Q: The target is the YdaS antitoxin of the YdaST toxin-antitoxin system, from Gammaproteobacteria: MNIYQQLVKHFNSQLATAAALNVDQSTVSGWVRGKHGMSAITAIKAERLTGGAFKATQLCSELSELASAEMNFTQKQAK

The starting antibody Fv, numbered sequentially along each chain, is: VH: QVQLKESGPGLVAPSQSLSITCTVSGFSFTFTADNWVRQPPGKGLEWLGMIRSDGDTRYNSALKSRLSISKDNSKSQVFLKMNSLHTDDTARYYCARIQRMGMLYWGQGTTLTVSS VL: DIQMTQSPASLSASVGETVTITCRASGNIEKFLAWYQQKQGKSPQLLVYYASNLEDGVPSRFSGSGSGTQYSLKINSLQPEDFGSYYCQHHYPYGSTFGGGTKLEIK

Backbone model:
Amino acid sequence: MNIYQQLVKHFNSQLATAAALNVDQSTVSGWVRGKHGMSAITAIKAERLTGGAFKATQLCSELSELASAEMNFTQKQAK
Amino acid sequence: QVQLKESGPGLVAPSQSLSITCTVSGFSFTFTADNWVRQPPGKGLEWLGMIRSDGDTRYNSALKSRLSISKDNSKSQVFLKMNSLHTDDTARYYCARIQRMGMLYWGQGTTLTVSS
Amino acid sequence: DIQMTQSPASLSASVGETVTITCRASGNIEKFLAWYQQKQGKSPQLLVYYASNLEDGVPSRFSGSGSGTQYSLKINSLQPEDFGSYYCQHHYPYGSTFGGGTKLEIK
Repeated sequence: MNIYQQLVKHFNSQLATAAALNVDQSTVSGWVRGKHGMSAITAIKAERLTGGAFKATQLCSELSELASAEMNFTQKQAK
Repeated sequence: QVQLKESGPGLVAPSQSLSITCTVSGFSFTFTADNWVRQPPGKGLEWLGMIRSDGDTRYNSALKSRLSISKDNSKSQVFLKMNSLHTDDTARYYCARIQRMGMLYWGQGTTLTVSS
Repeated sequence: DIQMTQSPASLSASVGETVTITCRASGNIEKFLAWYQQKQGKSPQLLVYYASNLEDGVPSRFSGSGSGTQYSLKINSLQPEDFGSYYCQHHYPYGSTFGGGTKLEIK
């Protein structure tokens, strides 16, 4: 089960996930199917709404890159 | 139907250390946030700290110097260690797992008495 | 850290009455607040999450409301099984704070 499928299970359904994150259900379906990624704003909201069970940096790779730059580590070398 | 169960020593002397294990059973999630909460007799709930599935921890700032939370994902276990025990640390200790923006799953708790 | 002030500390009411328990946060907690019921000798049980969402299986006579720094749990038409302790909880990224609790006694 990928991270977005687990997030959907965390909220019980795609519909409930969409309502909690204030997005269309089709957007949630797109995450689950791998058609598109989660935005940084939505990922930060999901981290807060799940009490930290999901990190924004796990949900959105752009945030992972930003977090590494803030720590002054070379992102490309750390990968 | 996640189930949590705490196990600990029951009675410990002052200045010693507490070690409590939370064993999680039921279905397995990759992404979790597990919490420790205590309740002194006749008093309210006090959050102690949390650990995420990747090992990242956070602690109650008032107790941080005495707390250590760790986990073993392969055994579905979460561990609480508290050093330099005082009689004020006498309480029921719970582990709890977050789901749907709240601590949905709680263990039954285990009682710690700190007494000489 | 955010401090949670819960009131009242204790409350007596008759079956069939409506009661309200309140929590005030020391700063804006943006509805990241949950309510728990704890019956004597039992573990806490989640009632409400995100200020106003009722957990599955919780009777509809319970409701949560609030925003900013002020939040409330309302229990309509009290039943004998509703007595016990109630706690609010603010959870924030990587942390949590409980209110002091409210002991509800049924007359």

A: Every structure and binding effect described here comes from prediction rather than measurement.

Q: Is it correct to say that light H91Q, in CDR-L3, is predicted to outperform the starting design?

A: No, predicted binding is on par. Light His91 only grazes the target's Arg48 and Gly51, and glutamine grazes Gly51 alone, so little seems to be at stake. The starting design remains the template, the best design so far, on which each mutant is built.

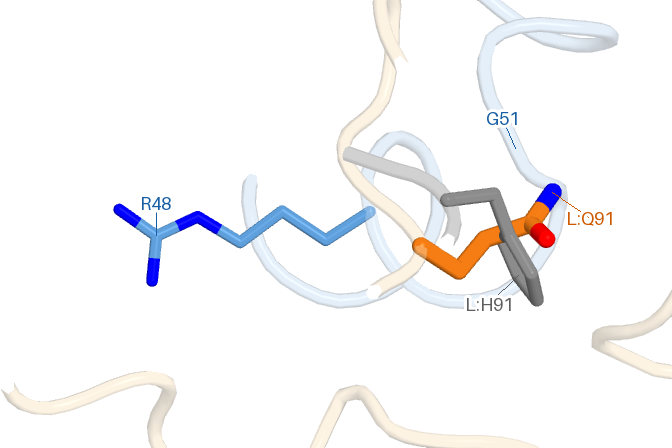
Light H91Q near target Arg48 and Gly51, with the old side chain gray, the new one orange and target residues blue. These views use one predicted model apiece and draw its polar contacts as dashes; some don't hold up in repeat predictions, and the text doesn't count them.

Q: Is the mutant with heavy D56L, heavy R100S and light Y94F expected to bind worse?

A: Yes, far worse. In the template, heavy Asp56 forms a salt bridge with target Lys55, heavy Arg100 hydrogen-bonds to target His10 and Asn12, and light Tyr94 has no stable contact. The mutant cannot be placed reliably on the target. Removing polar anchors from two loops may be responsible, but the substitutions cannot be judged separately.

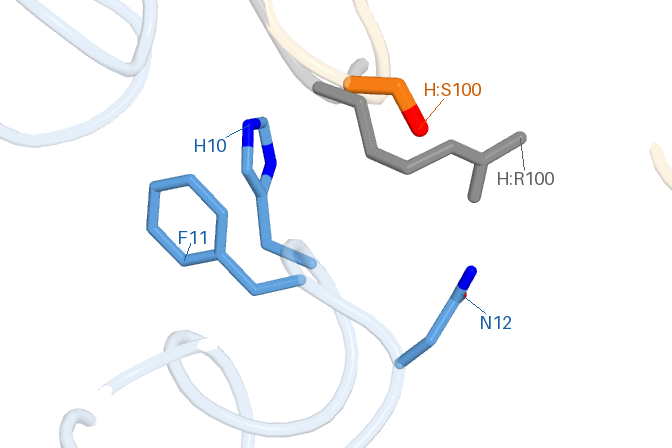
Heavy R100S, laid onto the template's pose, with target His10, Phe11 and Asn12.

Q: Relative to the template, is heavy A33V, in CDR-H1, a tighter or a looser binder in the predictions?

A: Tighter. Alanine rests against target Ala53, while valine also reaches Gly52. New hydrogen bonds to the target's backbone appear, from heavy Arg52 to Ala53, heavy Gln99 to His10 and light His91 to Gly51. Heavy Arg52 loses its salt bridge to target Glu47, and heavy Asp56 lies less closely against Lys55. Valine probably fills spare room beside a loop of very small residues. This mutant becomes the template.

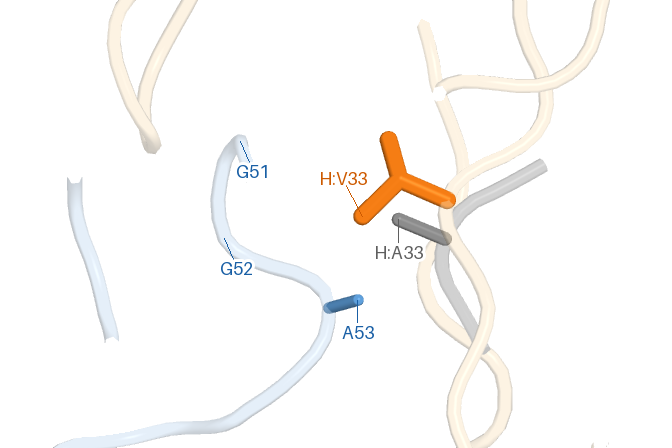
Heavy A33V beside target Gly51, Gly52 and Ala53.

Q: Do heavy F27L and V33I together leave predicted affinity intact?

A: No, it drops sharply, and the binding geometry becomes uncertain. In the template, heavy Phe27 lies against target Lys9, and heavy Val33 against Gly52 and Ala53. Isoleucine may overfill the space that valine fits, though the leucine could also contribute.

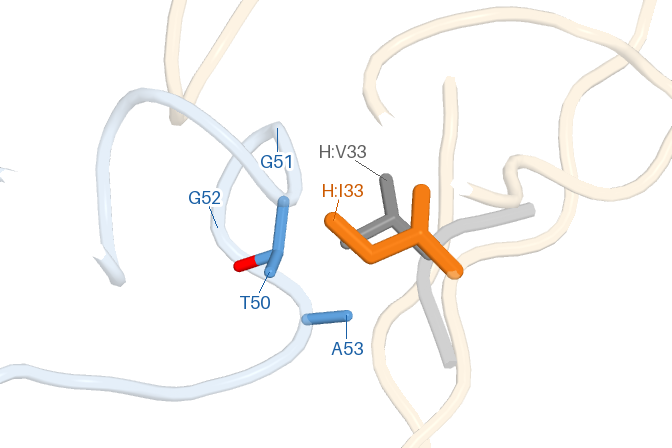
Heavy V33I beside target Thr50, Gly51, Gly52 and Ala53.

Q: Are heavy F31I, T32N and I98N tolerated without loss of predicted affinity?

A: No, much of it is lost, and no dependable model of the complex emerges. Heavy Phe31 normally covers the target's Ile3, Gln6, Phe54 and Gln58. Heavy Thr32 skims target Ala53, and heavy Ile98 skims Thr50 and Gly51. The asparagines might disturb the shape of CDR-H1 and CDR-H3, but no single cause can be assigned.

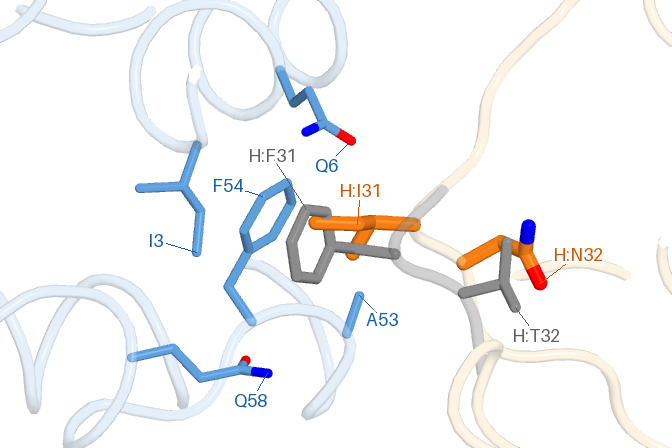
Heavy F31I and T32N with target Ile3, Gln6, Ala53, Phe54 and Gln58.

Q: Is the mutant with heavy F31I and R52A predicted to bind more tightly than the template?

A: No, less tightly. Isoleucine keeps most of the ring's partners, trading target Gln58 for Ala53. In CDR-H2, alanine cannot replace the hydrogen bonds from heavy Arg52 to target Gln58 and the backbone of Gly52 and Ala53. Light His91 also loses its bond to target Gly51, and heavy Phe27 and light Pro93 lose contacts. Giving up these bonds with nothing in exchange plausibly hurts, though the isoleucine may share the cost.

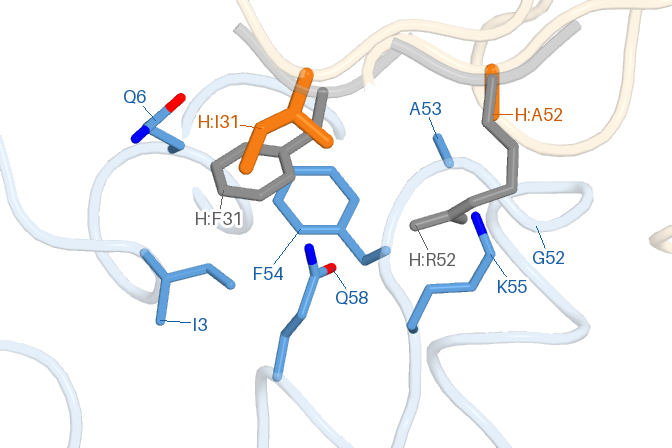
Heavy F31I and R52A with target Ile3, Gln6, Gly52 through Lys55, and Gln58.

Q: Is it correct that heavy Q99E, in CDR-H3, outperforms the template in predicted binding?

A: No, it underperforms. Heavy Gln99 hydrogen-bonds to the backbone of target His10, whereas glutamate hardly reaches that residue, and heavy Arg100 loses contact with target Phe11. The likely reason is that an amide can donate a hydrogen bond to a backbone carbonyl, while a similarly sized carboxylate cannot.

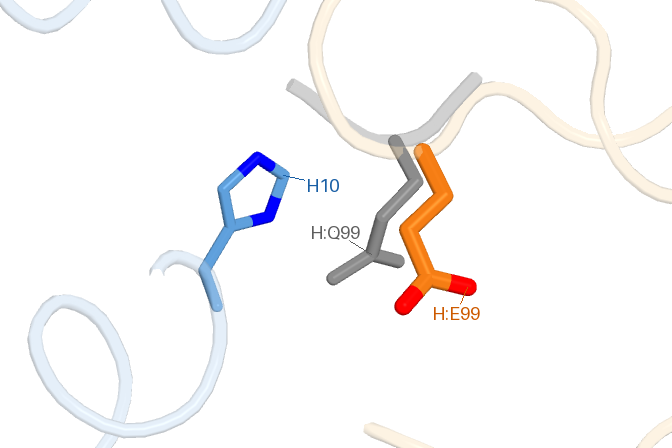
Heavy Q99E beside target His10.

Q: Is the mutant with heavy M101A and light Y50H expected to bind worse?

A: No, better. Heavy Met101 leans on target Arg48 and Leu49, while alanine there forms a main-chain hydrogen bond with Leu49's backbone. In CDR-L2, histidine keeps the tyrosine's contact with target Leu49. The smaller side chains may let CDR-H3 approach more closely, and both carry forward into the template.

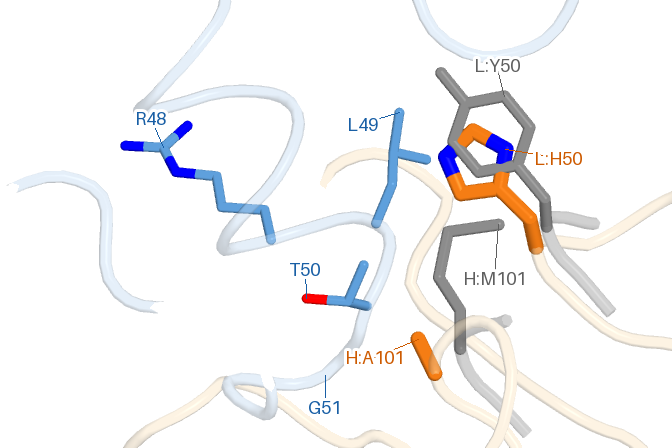
Heavy M101A and light Y50H with target Arg48, Leu49, Thr50 and Gly51.

Q: Do heavy F27V, heavy T30L and light E30D make a tighter or a looser binder in the predictions?

A: Tighter. Heavy Val27 largely gives up the ring's contact with target Lys9, but the backbone of heavy Ser28 gains a hydrogen bond to that lysine. Heavy Leu30 lies against target Gln6, replacing threonine's hydrogen bond. Light Asp30 does not hold the salt bridge that glutamate makes with target Arg48. A better seating of CDR-H1 may outweigh these losses. All three join the template.

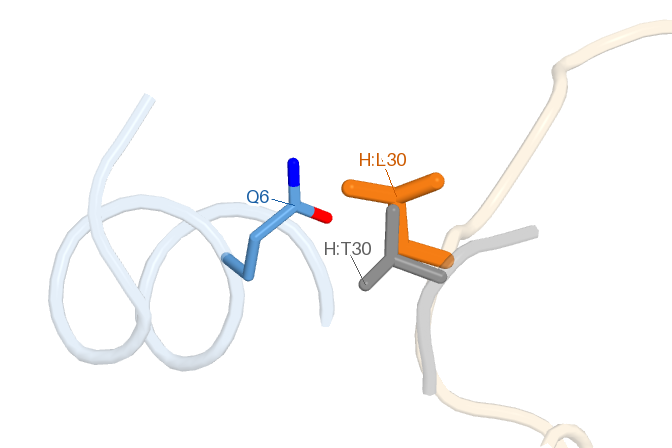
Heavy T30L beside target Gln6.

Q: Does light H91R leave predicted affinity intact?

A: No, it drops. In this template, light His91 sits against target Gly51 and hydrogen-bonds to its backbone. Arginine makes only glancing contact and is probably too long for that geometry. The earlier, neutral glutamine substitution comes from a template that lacks this bond.

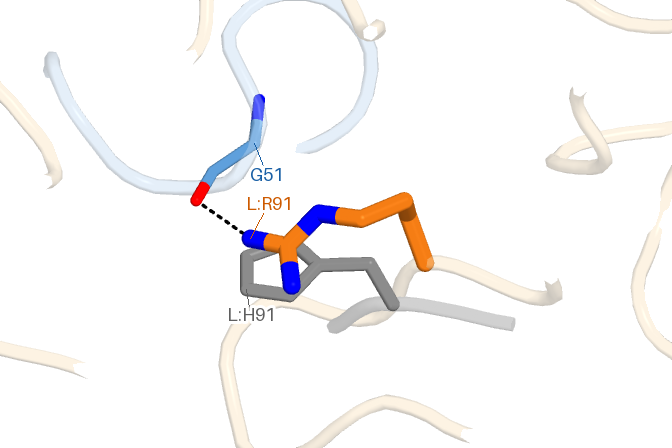
Light H91R beside target Gly51.

Q: Are heavy G102A and light Y92E tolerated without loss of predicted affinity?

A: Yes, and it even improves. Light Tyr92 has no lasting contact, whereas glutamate forms a salt bridge with target Arg48. Heavy position 102 stays off the target either way, although alanine could stiffen CDR-H3. Heavy Gln99 gains a further hydrogen bond to target His10, and light Pro93 settles against Gly51. The salt bridge is an appealing explanation, but its share is unknown. Both substitutions enter the template.

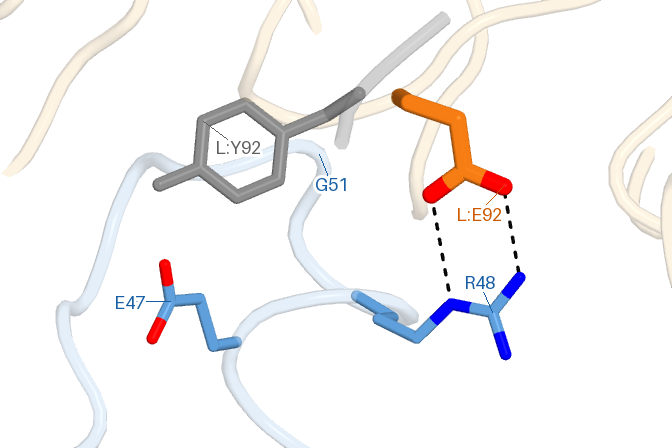
Light Y92E with target Glu47, Arg48 and Gly51.

Q: Is the mutant with heavy F31Y and R52D predicted to bind more tightly than the template?

A: No, about as tightly. Tyrosine covers much the same patch as phenylalanine, reaching target Gln58 instead of Ala53. Heavy Arg52 bonds to the backbone of target Gly52 and Ala53, but sits near the like charge of Lys55. Aspartate trades those bonds for a salt bridge with Lys55, and heavy Asp54 gains a hydrogen bond to target Gln58. Gains and losses appear to cancel, and the template stays.

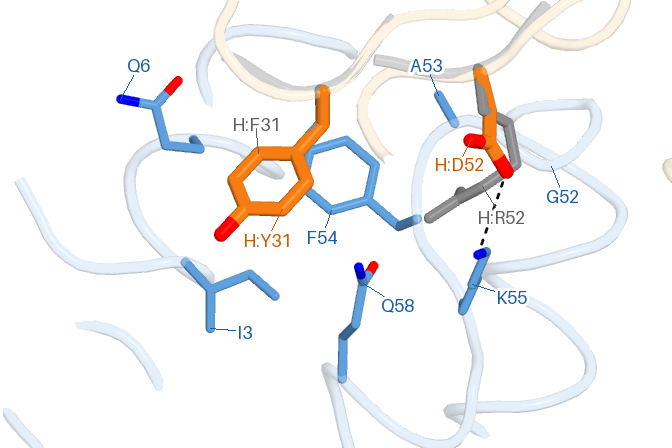
Heavy F31Y and R52D with target Ile3, Gln6, Gly52 through Lys55, and Gln58.

Q: Is it correct that heavy R52E with light F32Y outperforms the template in predicted binding?

A: No, it underperforms badly. Glutamate, like aspartate, exchanges the backbone bonds for a salt bridge with target Lys55. In CDR-L1, tyrosine keeps phenylalanine's contacts with target Arg48 and Leu49, while light Pro93 loses its contact with Arg48. These changes do not account for so large a fall, and either substitution could be responsible.

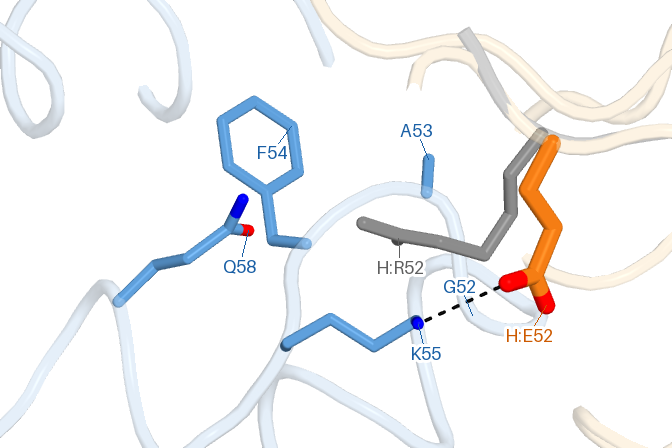
Heavy R52E with target Gly52 through Lys55, and Gln58.

Q: Is heavy S28A expected to bind worse?

A: No, about equally. The hydrogen bond to target Lys9 comes from this residue's backbone, and alanine keeps it, so the serine hydroxyl seems dispensable. The template is unchanged.

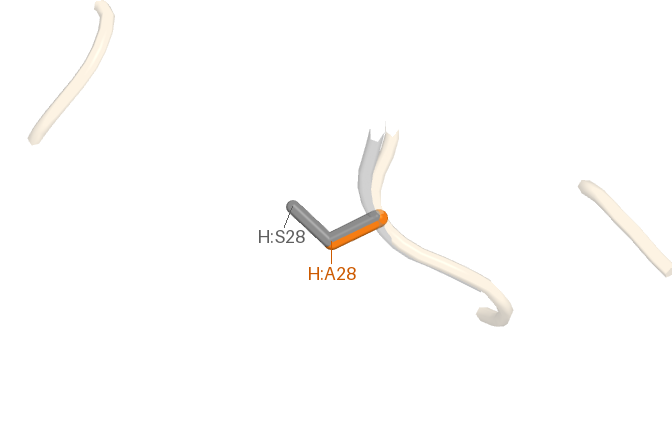
Heavy S28A, with no target residue close enough to be drawn.

Q: Is heavy F31N a tighter or a looser binder in the predictions?

A: Neither; it roughly matches the template, which stays. Phenylalanine spreads over target Ile3, Gln6, Ala53 and Phe54. Asparagine keeps the Phe54 contact and hydrogen-bonds to Gln6 and Gln58. This patch has both nonpolar and amide groups, so polar bonds can apparently compensate for the missing ring.

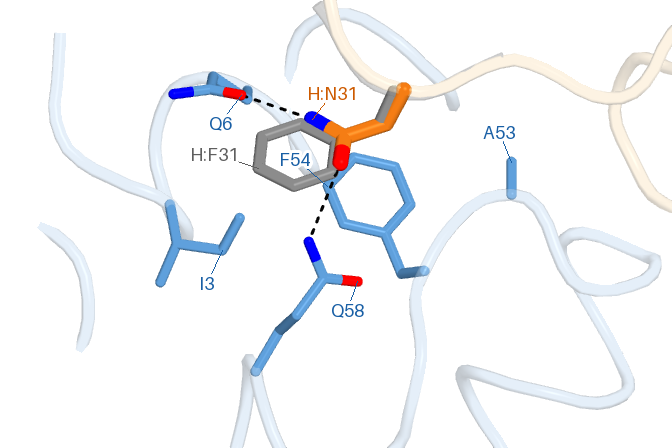
Heavy F31N with target Ile3, Gln6, Ala53, Phe54 and Gln58.

Q: Do heavy R100K and light E92Y leave predicted affinity intact?

A: Yes, it is essentially intact. Lysine preserves arginine's backbone bond to target His10 and its contact with Phe11. Restoring light Tyr92 removes its position's salt bridge to target Arg48, and heavy Asp56 loses its bridge to Lys55, while light Tyr94 gains a hydrogen bond to target Glu47. Neither bridge therefore looks indispensable. The template is retained.

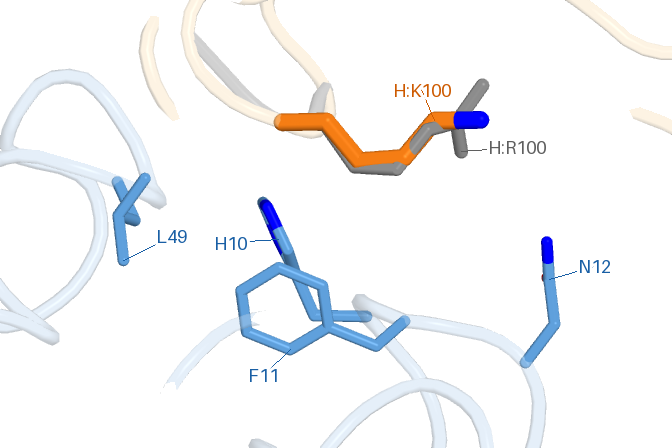
Heavy R100K with target His10, Phe11, Asn12 and Leu49.

Q: Are heavy D56L and light F32W tolerated without loss of predicted affinity?

A: No, affinity is lost. Leucine cannot pair with target Lys55 as aspartate does, while tryptophan still contacts target Arg48 and Leu49. The backbone of heavy Leu30 gains a bond to target Gln6, but heavy Val33 loses contact with Gly52, and heavy Arg52 loses its bonds to the Gly52 and Ala53 backbone. Either the missing charge or the larger ring might loosen the hold on this loop.

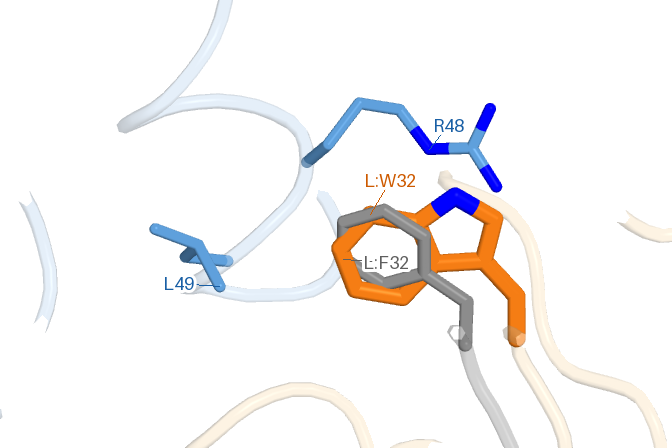
Light F32W beside target Arg48 and Leu49.

Q: Is heavy F29Y predicted to bind more tightly than the template?

A: No, about as tightly. Both rings lie against target Lys9, and the added hydroxyl finds no new partner on the target. The template stays.

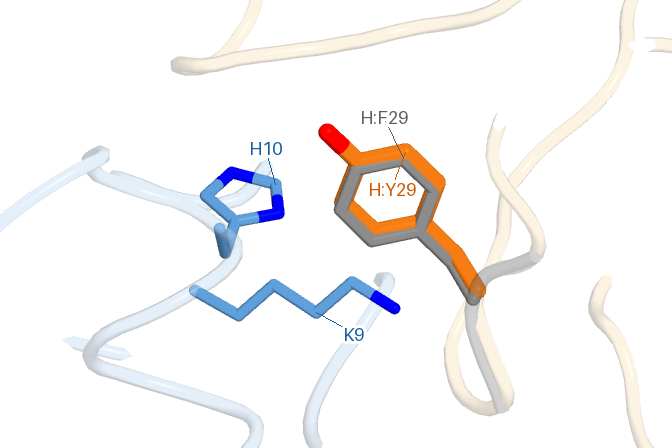
Heavy F29Y beside target Lys9 and His10.

Q: Which design is best overall?

A: The template with heavy F27V, T30L, A33V, M101A and G102A, and light E30D, Y50H and Y92E. It is predicted to bind far better than the starting design, with a confidently modelled interface in which light Asp30 does pair with target Arg48.

Its sequence is: VH: QVQLKESGPGLVAPSQSLSITCTVSGVSFLFTVDNWVRQPPGKGLEWLGMIRSDGDTRYNSALKSRLSISKDNSKSQVFLKMNSLHTDDTARYYCARIQRAAMLYWGQGTTLTVSS VL: DIQMTQSPASLSASVGETVTITCRASGNIDKFLAWYQQKQGKSPQLLVYHASNLEDGVPSRFSGSGSGTQYSLKINSLQPEDFGSYYCQHHEPYGSTFGGGTKLEIK

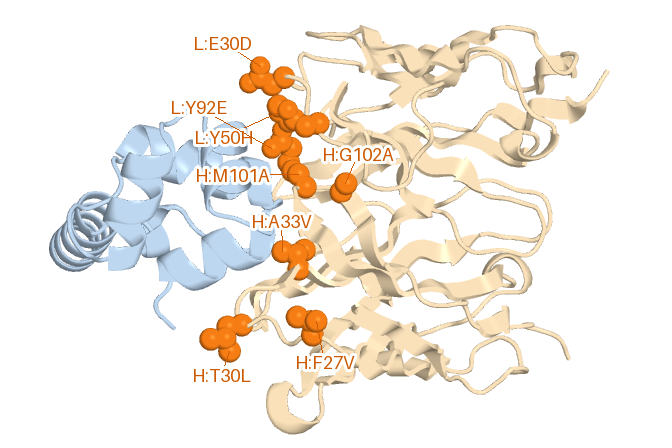
The final complex, with the target pale blue, the binder pale orange and side chains that differ from the start as orange spheres.

Q: What does this target want from a binder?

A: The predictions favor a close fit along the backbone of the target's Leu49 to Ala53. That means valine at heavy 33 and histidine at light 91, with heavy Arg52 and a small heavy Ala101 adding hydrogen bonds. Target His10 favors the neutral amide of heavy Gln99, next to arginine or lysine at heavy 100.

Around these, the favored design sets light Phe32 and His50 against target Leu49, acids at light 30 and 92 against Arg48, and acids at heavy 54 and 56 against Lys55, though individual salt bridges appear expendable. CDR-H1 covers target Gln6, Lys9 and Phe54 with more latitude: heavy 28 accepts serine or alanine, heavy 29 phenylalanine or tyrosine, and heavy 31 an aromatic ring or asparagine.

The clearest substitutions to avoid are glutamate at heavy 99 and arginine at light 91. Isoleucine at heavy 31 or 33, alanine or glutamate at heavy 52, leucine at heavy 56 and larger rings at light 32 also deserve caution, although their predicted losses appear only in combination with other substitutions.